Our target was elongation factor P, or possibly a single domain of it: MISVTDLRPGTKVKMDGGLWECVEYQHQKLGRGGAKVVAKFKNLETGATVERTFNSGEKLEDIYVETRELQYLYPEGEEMVFMDLETYEQFAVPRSRVVGAEFFKEGMTALGDMYEGQPIKVTPPTVVELKVVDTPPGVRGDTVSGGSKPATLETGAVVQVPLFVEPGEVIKVDTRTGEYVGRA

We started from this 68-residue minibinder: SEEERRRRARRLARRLVRWFREYQEYRAERGNPEAISFPEFLREKNGGQLPKLSPEMREFFAEFLREQ

The two are predicted to dock like this:
Amino acid sequence: MISVTDLRPGTKVKMDGGLWECVEYQHQKLGRGGAKVVAKFKNLETGATVERTFNSGEKLEDIYVETRELQYLYPEGEEMVFMDLETYEQFAVPRSRVVGAEFFKEGMTALGDMYEGQPIKVTPPTVVELKVVDTPPGVRGDTVSGGSKPATLETGAVVQVPLFVEPGEVIKVDTRTGEYVGRA
Amino acid sequence: SEEERRRRARRLARRLVRWFREYQEYRAERGNPEAISFPEFLREKNGGQLPKLSPEMREFFAEFLREQ
């Protein structure tokens, strides 16, 4: 348990049936020592944000979330199986907990946010290198300003690429936006 | 030397991939919850200890994992 007056950016709590991280807070003193804490929280699993106001005497259940390096091993139904690179423990993680799931290939390293020994969120590298397995021919031999075409990657993801990209090329993709950022 | 360290890391990573694939077969035969965990399986293969992964071993392991 932690006092709301001890909240700061990065404090992680369990509340409202969810797991949250404080991203902003403000202490407000009103009148005869009646103080309030206004804090903004980000859900650790969904990324949704909420704002809560507390009286200064309130307490929250603080939690511990550890970041661990995981390696993607293989898909298993609607889940993705990861392995902790230090302990070799394996985790079947629902795809809903995997950021940019469509950009993972076997062997890719990721970061797992671990709560009570289980990954509650898995995040890929910001930029990944993926092979183009199918893309239509470009209509011209050079890049046209504003021209793009769909490309299917080895993971099954579809991204827009410049017209000069050909099947078999390895490209860089920003996993946050799903955008092409260069050739590998 | 650096070359000797890379060759050793490569050999160890290939052994780890082999053990991982053996574990997958073992687990498929037993099903949950009767299968031991992969760390327990590794300890049995590796004299009671878990192998430590250097950055180079992690890279080779990822490469070999993608091979058939």
């Amino acid at each position: 348990m932690i006092s709301v007056t001890d909240l700061r950016p990065g404090t992680k709590v369990k509340m409202d049936g969810g797991l949250w991280e404080c991203v902003e807070y403000q202490h407000q003193k009103l009148g005869r020592g009646g103080a309030k804490v206004v804090a903004k929280f980000k859900n650790l699993e969904t990324g949704a944000t909420v704002e809560r106001t507390f009286n200064s005497g309130e307490k929250l259940e603080d939690i511990y979330v550890e970041t661990r390096e995981l390696q993607y091993l293989y898909p298993e139904g609607e889940e993705m199986v990861f392995m902790d690179l230090e302990t070799y423990e394996q985790f079947a993680v629902p795809r809903s907990r995997v950021v940019g799931a469509e950009f993972f290939k076997e062997g890719m390293t990721a970061l797992g946010d671990m709560y009570e020994g289980q990954p509650i969120k898995v995040t890929p590298p910001t930029v990944v290198e993926l092979k183009v397995v199918d893309t239509p021919p470009g209509v011209r031999g050079d890049t046209v300003s504003g021209g793009s075409k769909p490309a299917t990657l080895e993971t099954g993801a579809v991204v827009q690429v410049p017209l000069f990209v050909e099947p078999g090329e390895v490209i860089k993709v920003d996993t946050r936006t799903g955008e092409y950022v260069g050739r590998a | 030397s650096e070359e000797e360290r890379r060759r050793r890391a490569r050999r160890l990573a290939r052994r780890l991939v082999r053990w991982f694939r053996e574990y997958q077969e073992y687990r498929a035969e037993r099903g949950n919850p009767e299968a031991i965990s992969f760390p327990e399986f590794l300890r049995e293969k590796n004299g009671g200890q878990l192998p430590k992964l250097s950055p180079e071993m992690r890279e080779f392991f990822a490469e070999f994992l993608r091979e058939q």

The site lay across the target's strands and adjoining loops. It offered a largely nonpolar patch formed by L73, Y74, M83, L85 and Y88, with polar residues such as Q71, Q90, K105 and E106 around it. The binder met it with three helices and a loop.

All structures and binding effects here were model predictions, and experiments might show something different. Each variant was made from the best design so far, which I'll call the baseline, and compared with it.

## A62T in helix 3

We began with A62T. The binder's alanine rested against the target's G107. The computed result was weaker binding. Threonine kept that contact and added a hydrogen bond to the target's Q71, but the binder's R66 stopped packing against E106. Perhaps the branched side chain, which also suits a helix less well, crowded a close approach.

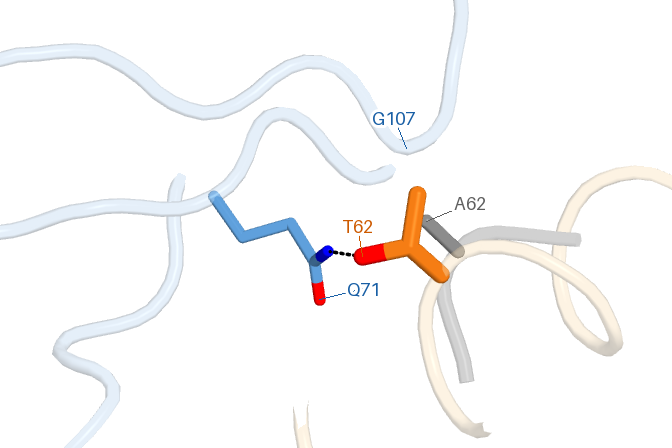
A62T beside the target's Q71 and G107, with the old side chain gray, the new one orange and target residues blue. Each close-up shows one of several predicted models, with close polar atoms joined by dashes; some don't hold up in repeat predictions, and the text doesn't count them.

## F38T in helix 2

F38T replaced a binder phenylalanine that lay across the target's M83, Y88 and Q90. The prediction was a far looser complex than the baseline. Threonine could not be placed reliably at the interface. A small polar side chain presumably left bare much of the surface the ring had covered.

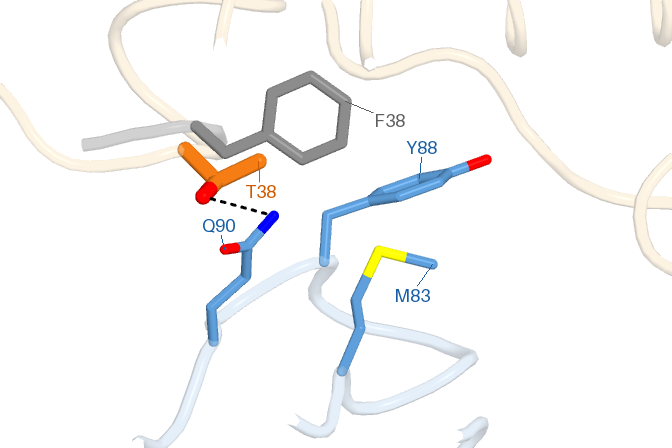
F38T with the target's M83, Y88 and Q90.

## R66K in helix 3

Next came R66K. The binder's arginine lay against the target's K105 and E106 and hydrogen-bonded to the E106 backbone, despite the like charge on K105. The mutation left the predicted hold weaker. Lysine lost the packing and the hydrogen bond while staying near K105, so it probably kept the repulsion without the compensation that arginine's broad tip had supplied.

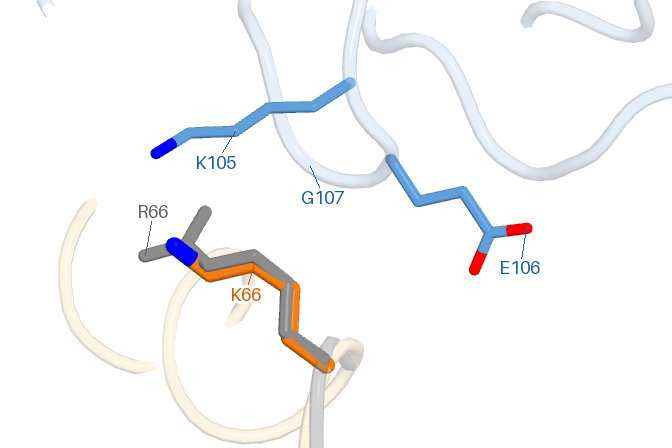
R66K with the target's K105, E106 and G107.

## P39R in helix 2

P39R changed a binder proline that nestled against the target's Y88 and E89. Binding was computed to be weaker. Arginine still touched Y88 and reached the backbone of T87 with a hydrogen bond, but the E89 contact went, as did that between the binder's L50 and T87. A compact, rigid ring may have fitted here better than a long, flexible chain.

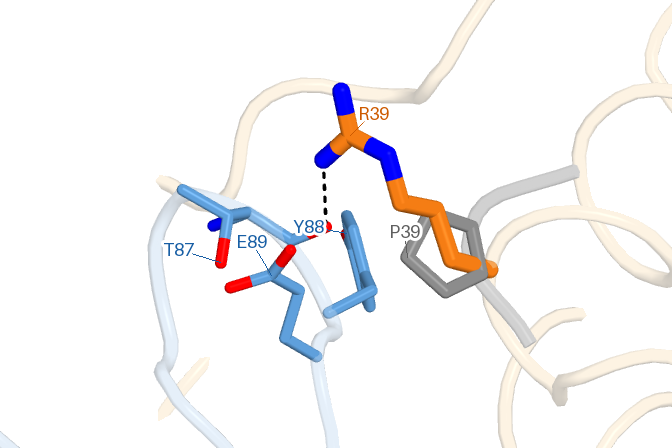
P39R with the target's T87, Y88 and E89.

## L53S in the loop

L53S took us to the binder's loop, where leucine leaned on the target's Y88. The model judged this variant likely tighter, and it became the baseline. Serine hydrogen-bonded to the backbone of the target's L85, and the binder's F61 gained contact with L73. With other residues already surrounding Y88, this position was apparently better spent on a small hydroxyl able to approach the target's main chain.

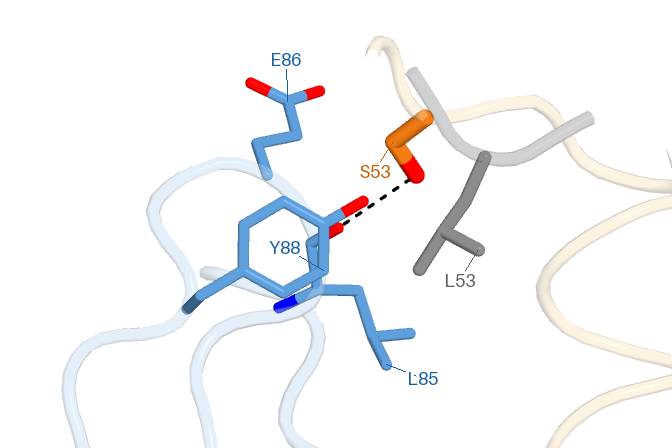
L53S with the target's L85, E86 and Y88.

## F38L in helix 2

With F38L we returned to the binder's ring spanning the target's M83, Y88 and Q90. This left the predicted hold far weaker. Leucine reached only Q90. Taken with the threonine result, that suggested that being hydrophobic was not enough, and that the position needed phenylalanine's reach and flat face.

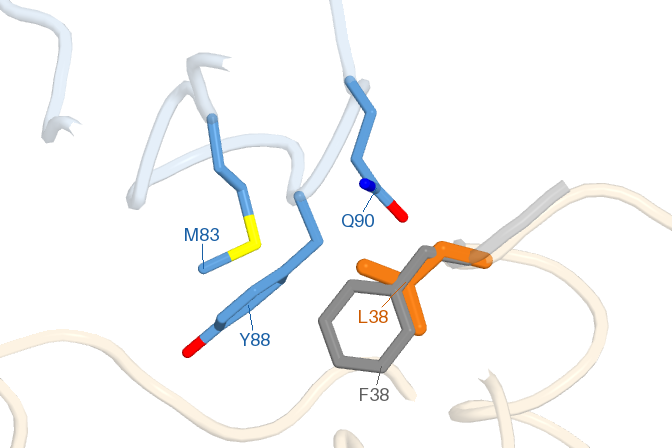
F38L with the target's M83, Y88 and Q90.

## F20Y in helix 1

F20Y added a hydroxyl to a binder ring that sat against the target's L73 and Y74. The calculation gave weaker binding. Tyrosine kept only L73. The binder's S53 and F61 picked up the target's E86 and L85, but F38 lost Q90, F61 lost Q71 and L65 lost L73. The longer, more polar side chain may have nudged the whole interface out of position.

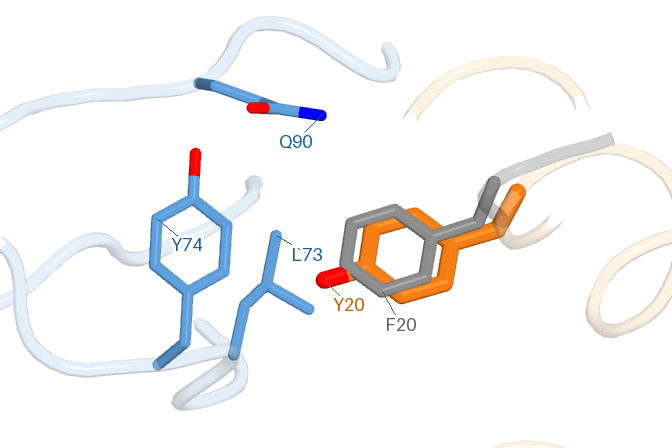
F20Y with the target's L73, Y74 and Q90.

## F20L in helix 1

F20L changed the same binder phenylalanine, next to the target's L73 and Y74. The predicted verdict was a tighter complex, so the baseline now carried L53S/F20L. Leucine kept both contacts, and the binder's Y23 gained Q90, although L50 lost T87. A smaller nonpolar side chain plausibly let the helix settle more comfortably, which would also fit the tyrosine result.

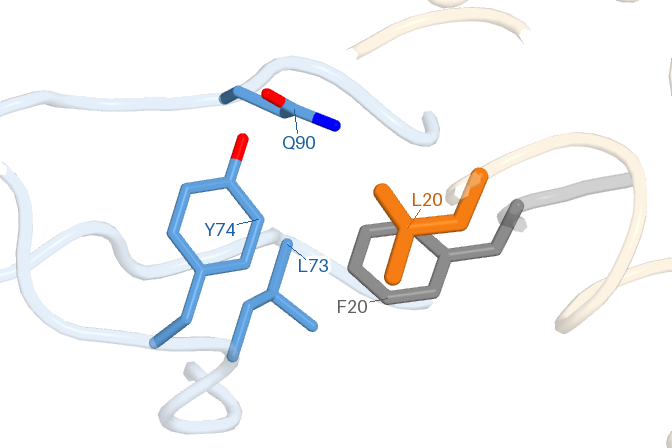
F20L with the target's L73, Y74 and Q90.

## L42V in helix 2

L42V shortened another of the binder's leucines touching the target's Y88. It left the modelled hold about where it was, and we kept the leucine. Valine made no consistent contact with the target, so direct packing from this position seemed to contribute little.

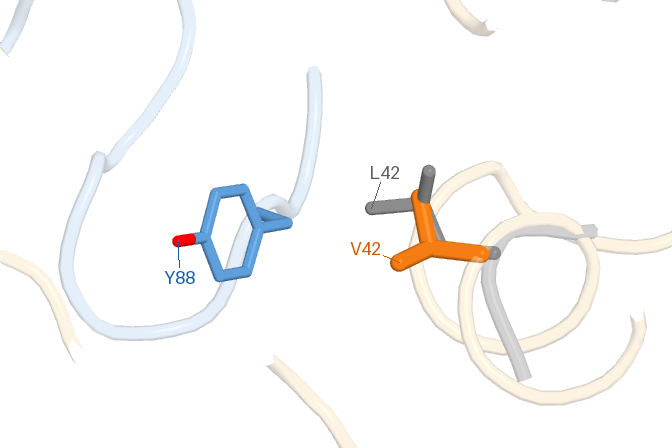
L42V with the target's Y88.

## R58V in helix 3

R58V replaced a binder arginine that formed a salt bridge with the target's E69 and lay against L85. Binding was computed to be tighter, and the baseline became L53S/F20L/R58V. Valine gave up the salt bridge but kept L85, and its backbone hydrogen-bonded to the target's Q71. Salt bridges near solvent often earn little, and the shorter nonpolar side chain may have let the helix sit closer.

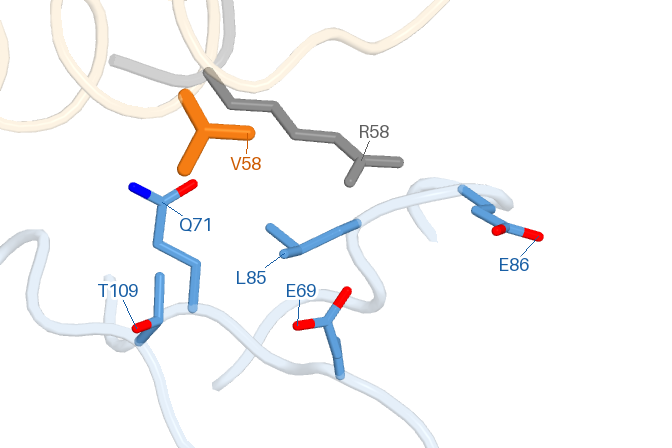
R58V with the target's E69, Q71, L85, E86 and T109.

## K52V in the loop

K52V altered a binder lysine that only grazed the target's Y88. The model put this variant far below the baseline in predicted binding. It found no trustworthy bound arrangement, and so slight an original contact did not explain the loss. One guess is that branched valine disturbed the shape of the loop.

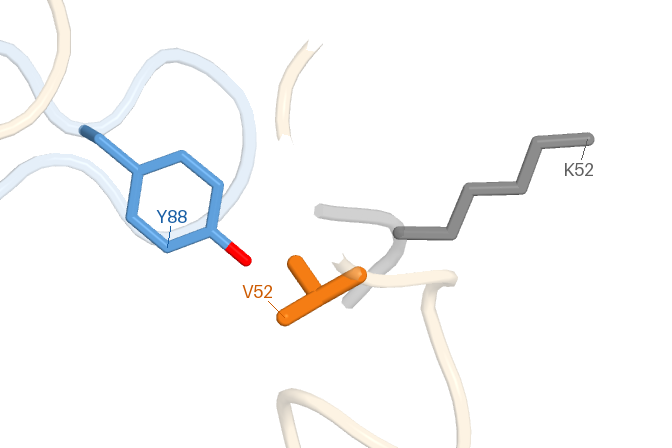
K52V laid onto the earlier design's pose, with the target's Y88.

## L42K in helix 2

L42K put a charge in place of the binder's leucine beside the target's Y88. That left the predicted hold far weaker. Lysine had no lasting contact with the target, but neither had valine, so the missing contact was an unlikely cause. More probably, a charge was costly among the nonpolar residues gathered around Y88.

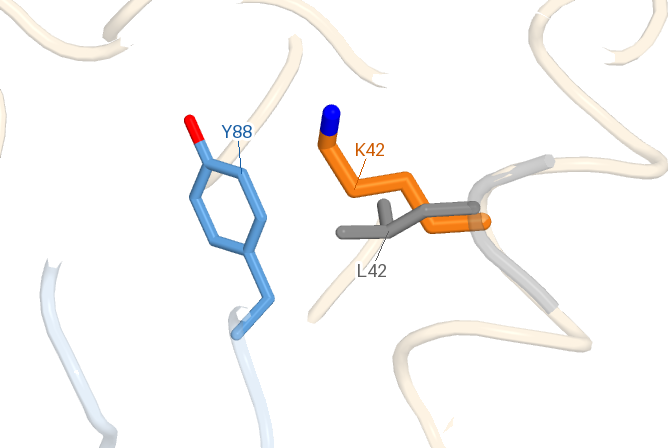
L42K with the target's Y88.

## L50D in the loop

L50D replaced a binder leucine that, in this baseline, covered the target's T87 and Y88. The computed result was much weaker binding. The model could not settle on how this variant docked. Aspartate probably removed a nonpolar wall beside Y88, and its negative charge may also have sat badly near the target's E86.

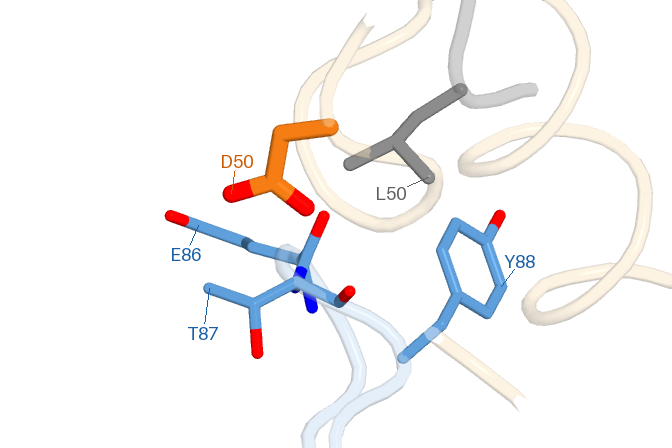
L50D laid onto the earlier design's pose, with the target's E86, T87 and Y88.

## L16R in helix 1

L16R changed the leucine through which the binder's first helix touched the target's Y88. The prediction was a far looser complex. Arginine still met Y88 and even hydrogen-bonded to it. However, the binder's R27 lost its salt bridge to E76, S53 lost its hydrogen bond to L85, and M57 came away from Y88. Accommodating a long, charged side chain seemed to cost more than the new bond returned.

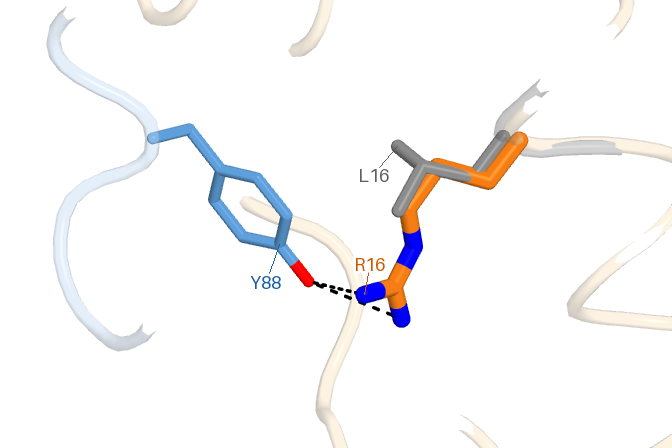
L16R with the target's Y88.

## L42M in helix 2

L42M offered another substitute for the binder's leucine next to the target's Y88. It left the predicted hold essentially unchanged, and leucine stayed. Methionine preserved the Y88 contact. Alongside valine and lysine, this suggested a position that cared more about nonpolar character than exact shape.

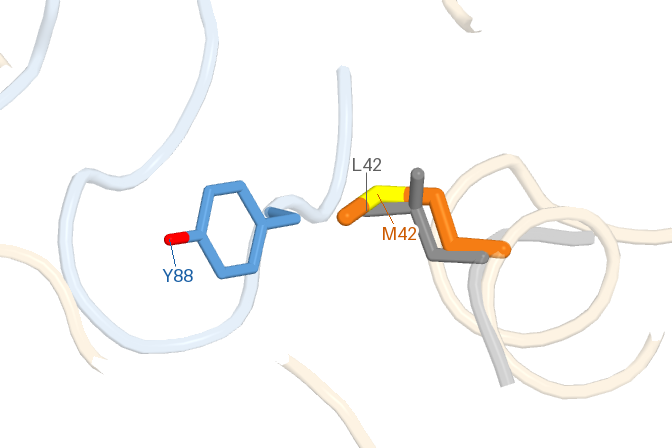
L42M with the target's Y88.

## Q24F in helix 1

Q24F replaced a binder glutamine resting against the target's Y74. Binding was computed to be far weaker. Phenylalanine met L73 and E106 instead, and the binder's F61 gained L85. Meanwhile, the R27 salt bridge to the target's E76 disappeared, along with the hydrogen bonds from the binder's S53 and V58. The ring apparently found room only by shifting the binder.

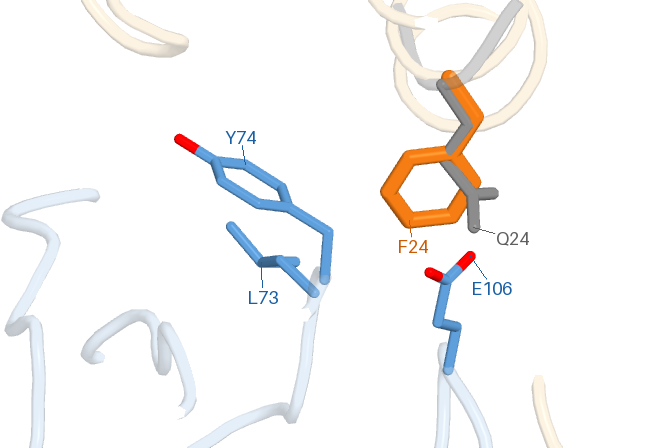
Q24F with the target's L73, Y74 and E106, and the old binder laid onto the new pose.

## P39E in helix 2

P39E revisited the binder's proline against the target's Y88 and E89. The model judged the variant likely looser. Glutamate merely brushed T87 and Y88, and the binder's M57 lost Y88. Repulsion from E89 may have contributed, but since arginine had also done worse, losing proline's snug fit was the simpler explanation.

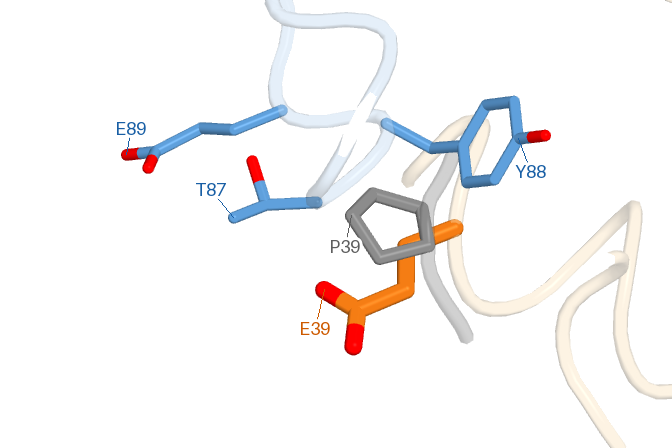
P39E with the target's T87, Y88 and E89.

## L65Y in helix 3

L65Y enlarged a binder leucine touching the target's L73 and E106. This left the predicted hold far weaker. Tyrosine kept both, added G107 and hydrogen-bonded to the L73 backbone, while the binder's S53 and F61 gained E86 and L85. Yet the R27 salt bridge, the V58 hydrogen bond and the contact between A62 and G107 all went. As at position 24, extra bulk probably displaced interactions elsewhere.

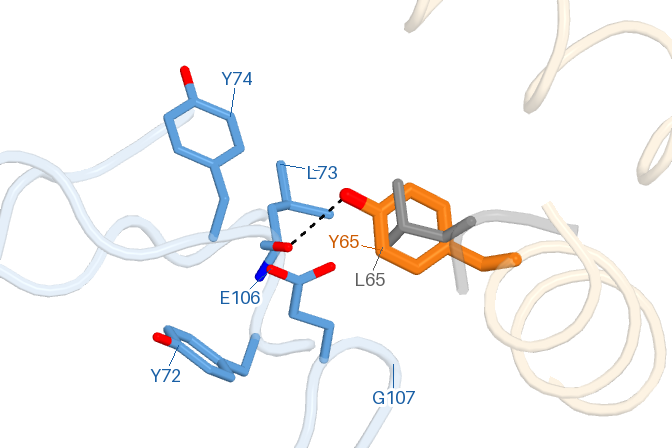
L65Y with the target's Y72, L73, Y74, E106 and G107.

## What the target asked of a binder

The best design overall was F20L/L53S/R58V, with a confidently modelled interface and predicted binding far better than at the start: SEEERRRRARRLARRLVRWLREYQEYRAERGNPEAISFPEFLREKNGGQLPKSSPEMVEFFAEFLREQ

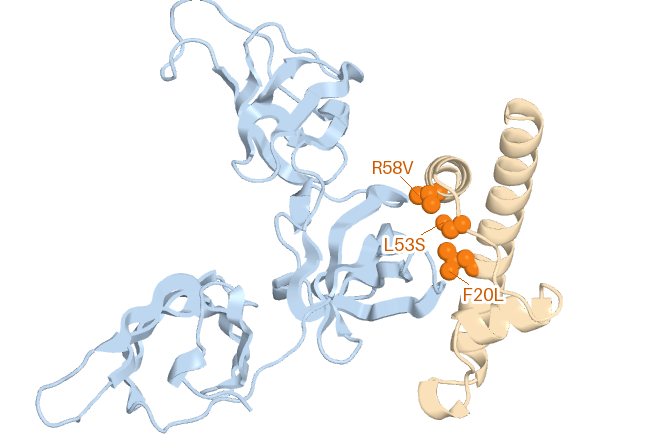
The whole final complex, with the target pale blue, the binder pale orange and the side chains that differ from the start as orange spheres.

The predictions favored a largely nonpolar enclosure for the target's Y88, formed by the binder's L16, F38, P39, L42, L50, P51 and M57, with a hydrogen bond from the P51 backbone. Within it, they preferred an aromatic ring at 38, proline at 39 and leucine at 16 and 50, while 42 accepted leucine, valine or methionine.

Around the target's L73 and Y74, they favored moderate size: leucine at binder positions 20 and 65 and glutamine at 24, alongside the untested F61. Small side chains did well near the target's L85, with serine at 53 bonding to its backbone and nonpolar valine at 58. Alanine at 62 suited G107, arginine at 66 suited the E106 backbone, and lysine at 52 was worth keeping for reasons the contacts left unclear.

What the predictions disfavored was charge at binder positions 16, 39, 42 and 50, a smaller side chain at 38, and bulkier rings at 20, 24 and 65. A new hydrogen bond tended to help only when the rest of the interface stayed seated, so it was worth watching distant contacts too, such as the salt bridge from the binder's R27 to the target's E76.